The target was an antibiotic biosynthesis monooxygenase from Actinomycetes.

Target sequence: MSVVVVATLTPQPGKLQQILDAFALVAPKVHDEPGCELYAAHRSANHVVIIERWSEAADLAAHAAGTPMTQLNALLRGLQSEPTDVTVLENVPFGDPLKGTIQ

Starting nanobody, numbered sequentially along the chain: QVQLVESGGGSVQAGGSLRLSCAASGRTADIYTVAWFRQAPGKERENVAVIRVGSGTTYYAESVKGRFTISRDNAKNTVYLQMNSLKPEDTAVYYCAAANYRISGLAPPELFPYWGQGTQVTVSS

In silico complex, binder last:
């Protein structure tokens, strides 16, 4: 069963772009990880939000322990005002199977 | 760098109550999420409850909602699982797990890097 993750990062003042730069470096490596179906960075005024889909929970677990995530954590050191907030979700597709699933 | 020790397991008749404790030691300032899992014989580990350390926000599996309460004593770095109205199907080894990031909702066991050894709960009819 696929797993959807929403990760929200809260930058220290003035650090939003540095967080984005870290993801620019690491995201291509995450895209190459087994089971990565989506790993997409978004921003708002005060947050960076990563929306993810992994083919199964074991793939997400491997990602969490993997080299790209280790590199990302090192790059993010000192850039956040609080720990990353992670929400783990199961998609409940309603209606059209494409429009009811994150693409 | 984080050690978790469960206690409070045992045998109880159906309808009874037990309170499990999970004591954390080591780098406890890095703990942001604590969860209880259980594993019945021949079954996969099931996440039954989650608590966010800072906010105190809680999440429960439908099978235990209204009967189990997860809580935290901030002064003692201890998380509790109060289990009321116990049923024979609650019989399992209960595990405490923790993460160094904030998790909202129930999550698979692979997302938790730190685990206790487990404590047996047996509910007889």
């Amino acid at each position: 069963m696929s797993v959807v993750v929403v990760a929200t990062l809260t930058p220290q003042p003035g650090k939003l772009q540095q967080i984005l730069d870290a993801f620019a470096l690491v995201a291509p490596k995450v895209h190459d990880e087994p089971g990565c179906e989506l790993y997409a960075a978004h921003r708002s005024a005060n947050h960076v939000v990563i929306i993810e889909r992994w083919s199964e929970a074991a793939d997400l677990a491997a990602h969490a322990a993997g080299t790209p995530m280790t590199q990302l954590n090192a790059l993010l050191r000192g850039l956040q005002s609080e720990p990353t907030d992670v929400t783990v979700l199961e998609n409940v597709p309603f209606g059209d199977p494409l429009k009811g699933t994150i693409q | 760098q984080v050690q978790l020790v469960e206690s409070g397991g045992g045998s109880v008749q159906a309808g009874g109550s037990l309170r499990l404790s999970c004591a954390a030691s080591g780098r406890t300032a890095d703990i942001y999420t604590v969860a209880w899992f259980r594993q019945a014989p021949g079954k996969e580990r099931e996440n039954v409850a989650v608590i966010r350390v800072g906010s105190g926000t809680t999440y429960y599996a439908e099978s235990v909602k209204g009967r189990f309460t997860i809580s935290r004593d901030n002064a003692k770095n201890t998380v509790y699982l109060q289990m009321n109205s116990l049923k024979p199907e609650d019989t399992a080894v209960y595990y405490c797990a923790a993460a160094n990031y904030r998790i909202s909702g129930l999550a698979p066991p692979e997302l938790f890097p730190y685990w206790g050894q487990g404590t047996q709960v047996t509910v007889s009819s």

Every structure here was modelled and every binding outcome predicted from the modelled interface; neither was measured.

The first variant, R52->N/L111->K, was a far poorer predicted binder than the starting design. In that design, R52 in the binder's CDR2 formed a salt bridge with target D85, and L111 in CDR3 rested against target L60, a helix residue. The variant could not be placed reliably on the target. Removing a charge pair and putting a lysine beside a hydrophobic side chain were both plausible causes, and neither swap was kept.

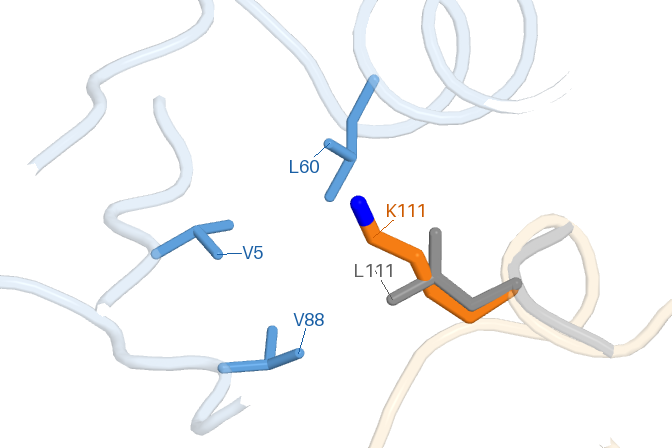
L111->K near target V5, L60 and V88, with the variant overlaid on the earlier pose, the old side chain in gray, the new one in orange and target residues in blue. The close-ups each come from a single predicted structure, whose polar contacts are dashed; the discussion ignores those that don't recur across predictions.

With V53->T/L106->D/L111->F, predicted affinity rose above that of the starting design. Binder L111 had reached only target L60, whereas F111 lay against L60, A64 and V86, and binder P108 gained contact with target A61. Binder position 53 still had no steady partner, and position 106 still only grazed target V88. The larger ring probably filled the hydrophobic surface between helix and strand more fully, although its effect was not isolated. All three swaps were carried forward.

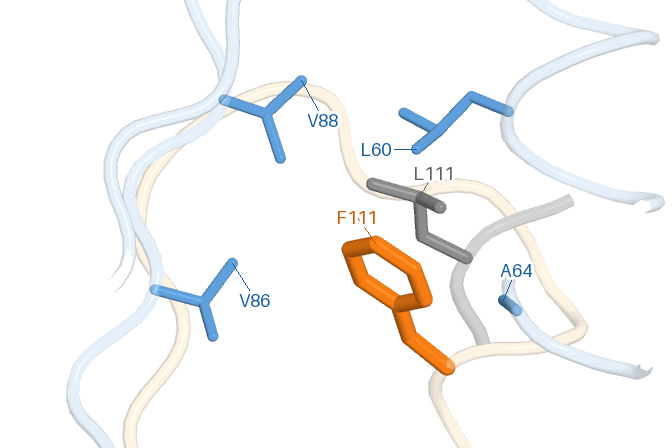
L111->F beside target L60, A64, V86 and V88.

Y101->H/S104->W/E110->F was predicted to be severely damaging relative to the best design so far. Binder Y101 had leaned on target V86, and binder E110 on target A61 and A65. Binder S104 had lain against target T87 while forming backbone hydrogen bonds with V86 and V88. No dependable binding pose emerged for the variant. A bulky tryptophan may have obstructed the backbone pairing, but the other swaps could also have contributed.

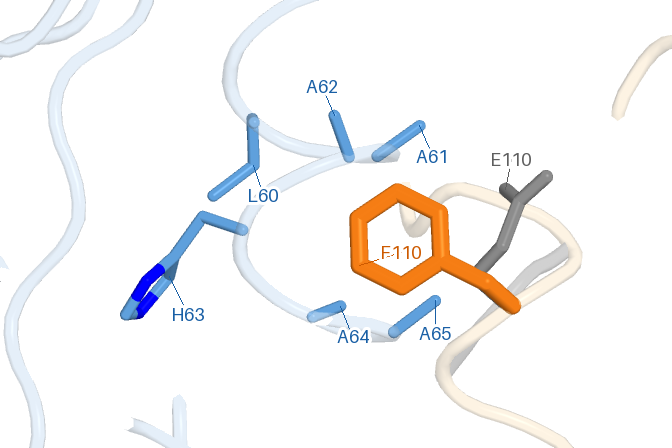
E110->F overlaid on the earlier pose, with target residues L60 through A65.

A29->S/Y101->L was predicted to boost binding greatly. Binder position 29, in CDR1, made no consistent contact before or after the swap. At binder position 101, the tyrosine's packing against target V86 gave way to glancing contacts between leucine and target P83, T84 and V86. These contacts did not explain the gain. The variant, with both swaps, became the best design so far.

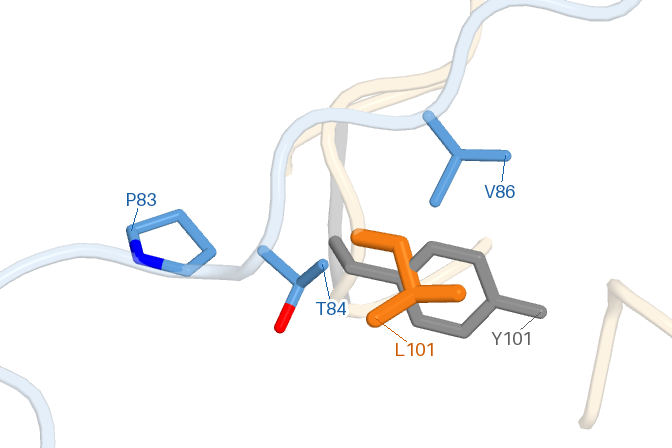
Y101->L beside target P83, T84 and V86.

For L101->W/R102->L/I103->Y/E110->M, predicted affinity fell sharply. Binder R102 had formed a salt bridge with target E82, lain along P83 and D85, and paired its backbone with T84 and V86. Binder L101 and I103 had touched the target only lightly, while E110 had met the target helix. The variant had no reliable pose, perhaps because leucine could not replace the arginine's charge and two new aromatic neighbors crowded the paired backbone.

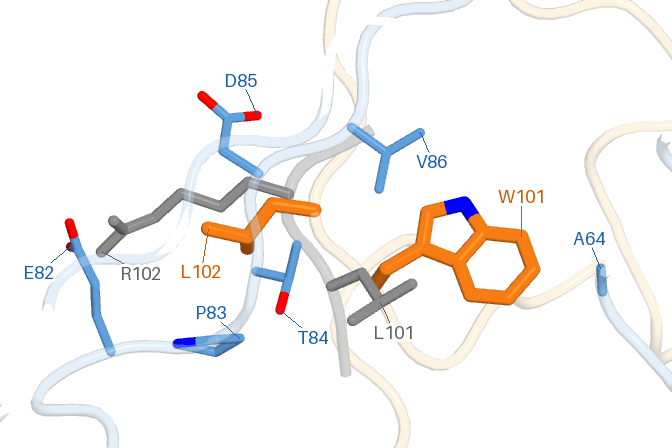
R102->L and L101->W with target A64 and E82 through V86.

The variant R52->K/N100->K/D106->Y/F111->Y was predicted to diminish binding substantially. Although still positive, binder K52 did not retain the salt bridge to target D85. Binder Y111 kept contact with target A64 and V86 but lost L60 and V88, both of which F111 reached in the best design so far. Binder positions 100 and 106 remained marginal. The shorter reach of lysine and the tyrosine hydroxyl on a hydrophobic surface were both likely liabilities.

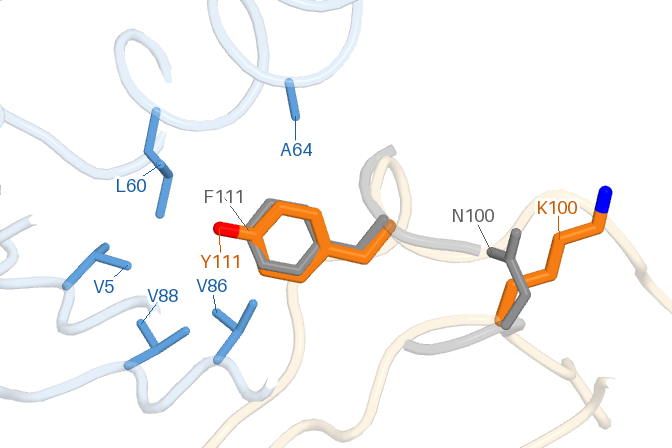
F111->Y and N100->K with target V5, L60, A64, V86 and V88.

R52->F/L101->F/R102->G/F111->P produced a large decrease in predicted affinity. The swaps removed the arginines that had paired with target D85 and E82, along with the ring that had covered target L60, A64, V86 and V88. They also enlarged the lightly engaged binder residue 101. The complex could not be modelled with confidence, and with so many contacts altered, no single swap could be blamed.

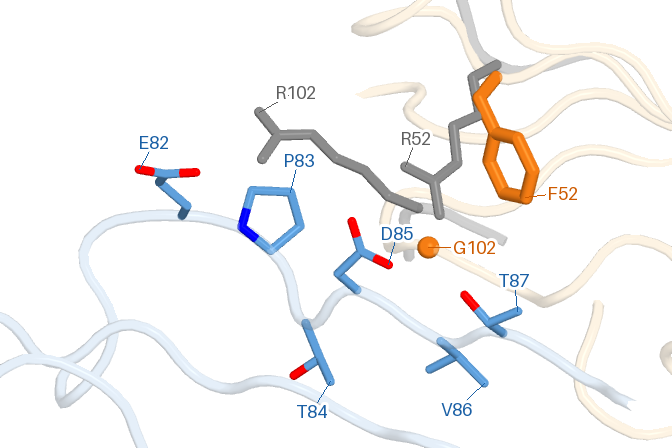
R102->G and R52->F overlaid on the earlier pose, with target E82 through T87.

The pair N100->S/S104->D was predicted to be strongly damaging. Binder position 100 brushed target P83 both before and after. Binder D104 preserved the backbone hydrogen bonds to target V86 and V88 but lost the serine's packing against T87. Backbone pairing alone therefore seemed insufficient. A carboxylate, which is costly to remove from water, may have suited this spot poorly, though an effect of the swap at 100 could not be excluded.

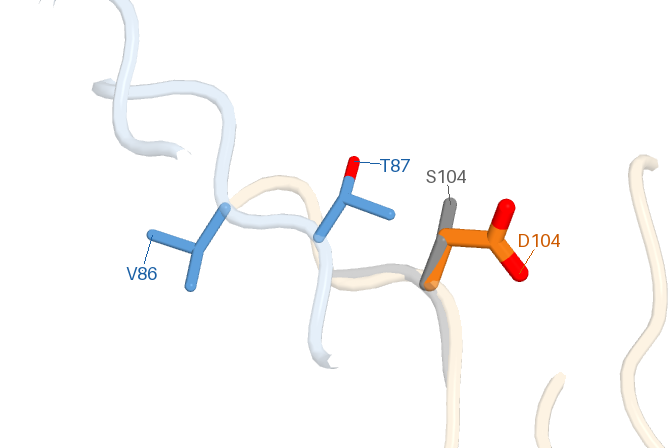
S104->D beside target V86 and T87.

With S29->A/R52->Q/L101->F, predicted affinity fell far below that of the best design so far. Binder S29 had made no steady contact, R52 had paired with target D85, and binder L101 had skimmed target P83, T84 and V86. The variant's placement was uncertain. Neutral glutamine could not supply a salt bridge, which offered one explanation, but the variant also undid both swaps behind the earlier large gain.

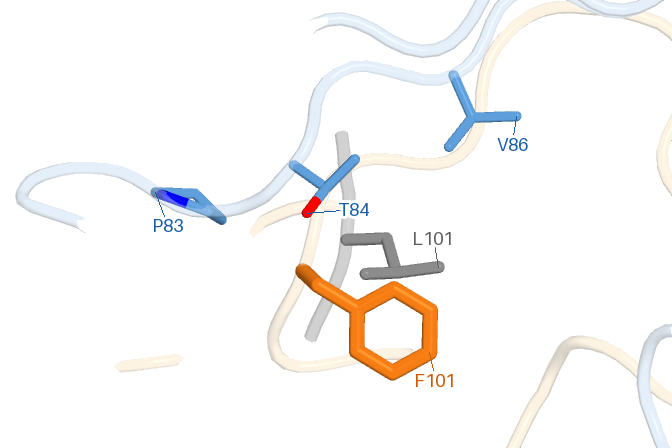
L101->F overlaid on the earlier pose, with target P83, T84 and V86.

Y32->D/I103->L/P109->K gave a much poorer predicted binder. Binder D32 rested on target P83 as the tyrosine had, binder L103 met target V86 more fully than the isoleucine, and binder position 109 still had no regular partner. Binder R102 even gained packing against target E82. The contacts did not account for the loss, and they showed that added packing need not improve a prediction.

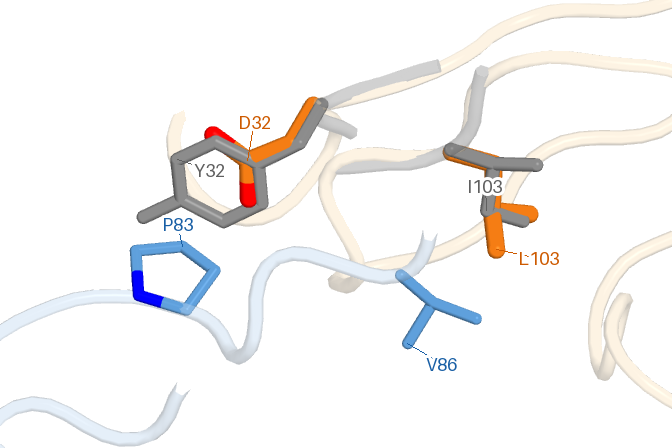
Y32->D and I103->L with target P83 and V86.

After the swaps L101->I/D106->F/F111->L, predicted affinity decreased steeply. Binder L111 retained only target L60 from the patch that phenylalanine had covered. Binder I101 settled against target V86, while position 106 stayed peripheral. Elsewhere, binder S104 lost its contact with target T87 and its backbone hydrogen bond to V88, binder P108 shifted from target L60 to A57, and binder A107 came to rest on target V88. The pattern suggested that CDR3 had moved at the expense of its strand pairing.

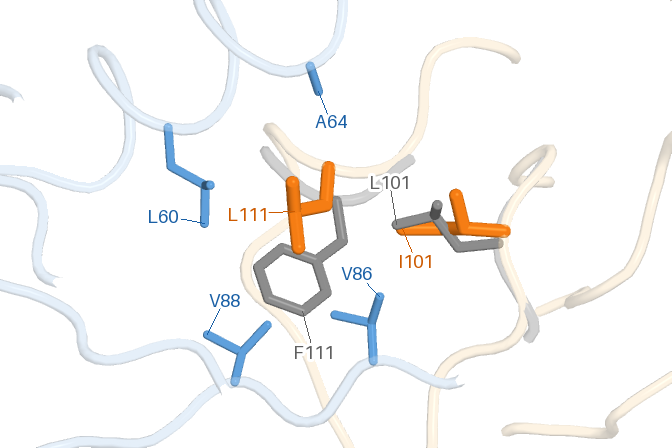
F111->L and L101->I with target L60, A64, V86 and V88, the old binder overlaid on the new pose.

R102->K/D106->M/A107->W/E110->M was predicted to diminish binding severely. Previously, binder R102 had engaged target E82 through V86, binder D106 and A107 had grazed target V88, and binder E110 had contacted target A61 and A65. No trustworthy pose was obtained for the variant. Lysine kept the charge but lacked arginine's broad guanidinium group, which may have mattered, as may the added bulk at 107.

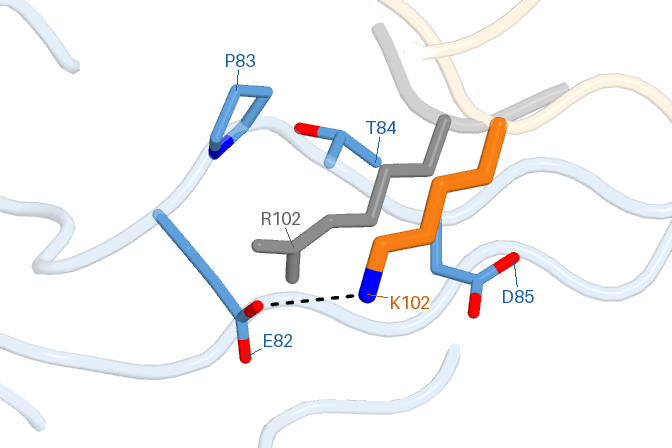
R102->K beside target E82, P83, T84 and D85.

L101->Y/I103->T/S104->G was a far poorer predicted binder than the best design so far. The swaps altered two light contacts with target V86 and removed the serine side chain next to target T87, and the binding pose became uncertain. Tyrosine at 101 had been compatible with a defined pose in the starting design, so it was unlikely to be the sole cause. Glycine may have made the paired segment too flexible.

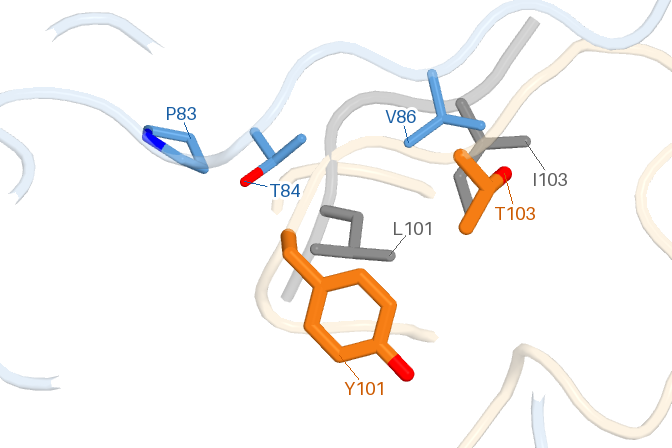
L101->Y and I103->T overlaid on the earlier pose, with target P83, T84 and V86.

For R52->N/E110->K/F111->L, predicted affinity fell by a wide margin. Binder N52 had no steady contact in place of the salt bridge to target D85. Binder K110 kept target A61 but lost A65, and binder L111 contacted only target A64. Each swap thinned the interface, so the penalty may have been shared among them.

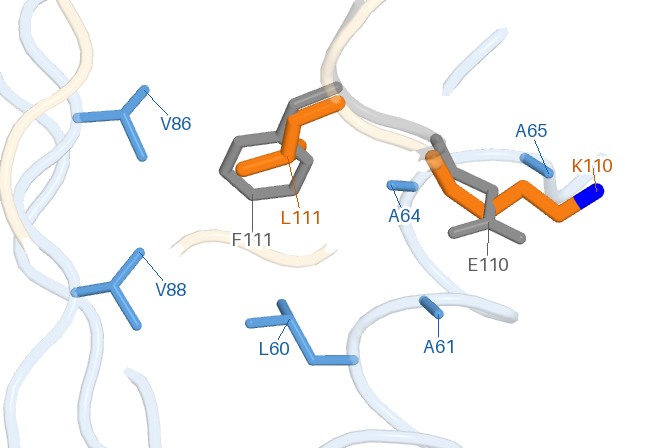
F111->L and E110->K with target L60, A61, A64, A65, V86 and V88.

Y32->S/L101->N/F112->Y/P113->D was predicted to be advantageous. Where leucine had made only glancing contacts, binder N101 lay against target T84 and formed a hydrogen bond to its backbone. Binder R102 added packing against target E82, while binder S32 touched target P83 less than the tyrosine had. Binder positions 112 and 113 had no steady contact in either design. An amide satisfying a backbone group at the target's edge was a plausible source of the gain, though it was not tested alone. All four swaps were carried forward.

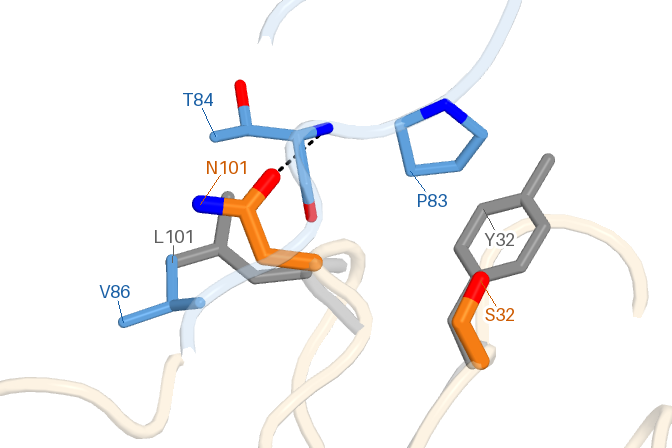
L101->N and Y32->S with target P83, T84 and V86.

The double swap R52->F/R102->Y was predicted to be highly damaging. The two arginines had formed salt bridges with target D85 and E82, respectively, and without them the binder could not be confidently positioned. Aromatic rings retained bulk but no positive charge, which probably left this acidic stretch without suitable partners. The variant was discarded.

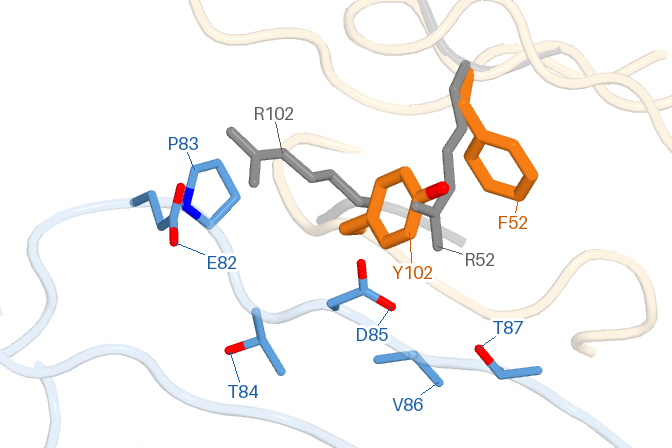
R102->Y and R52->F overlaid on the earlier pose, with target E82 through T87.

The best design overall differed from the start by A29->S/Y32->S/V53->T/Y101->N/L106->D/L111->F/F112->Y/P113->D. It was a far better predicted binder than the starting nanobody, and its interface was modelled with confidence.

Final sequence: QVQLVESGGGSVQAGGSLRLSCAASGRTSDISTVAWFRQAPGKERENVAVIRTGSGTTYYAESVKGRFTISRDNAKNTVYLQMNSLKPEDTAVYYCAAANNRISGDAPPEFYDYWGQGTQVTVSS

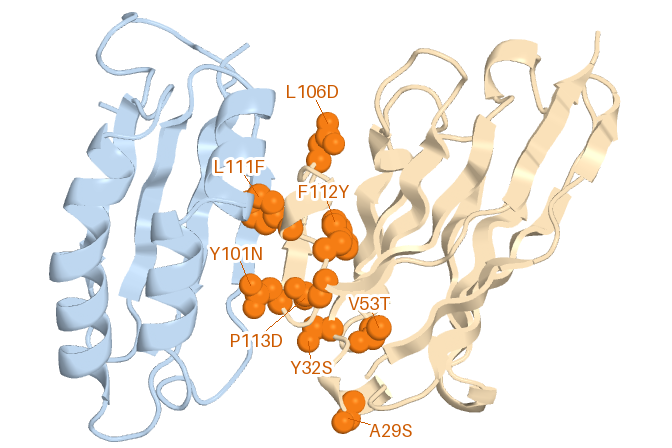
The whole final complex, with the target in pale blue, the binder in pale orange and side chains that differ from the start as orange spheres.

Taken together, the predictions favored a binder whose CDR3 paired backbone to backbone with target T84, V86 and V88 through binder positions 102 and 104. Along that edge, they favored arginines at binder positions 52 and 102, facing target D85 and E82, and a small, neutral serine at binder position 104 against target T87. Leucine and then asparagine at binder position 101 accompanied gains, with asparagine adding a hydrogen bond to the backbone of target T84. On the helix side, the preferred arrangement was phenylalanine at binder position 111 across target L60, A64 and V86, supported by binder P108 and E110 near target A61.

Because every variant combined several swaps, the residues to avoid were inferred from recurring patterns. The predictions disfavored variants that replaced either arginine, even with lysine, or that placed tryptophan, aspartate or glycine at binder position 104. They also disfavored those with aromatic residues or isoleucine at 101, with phenylalanine, methionine or lysine at 110, or with a smaller or more polar side chain in place of F111.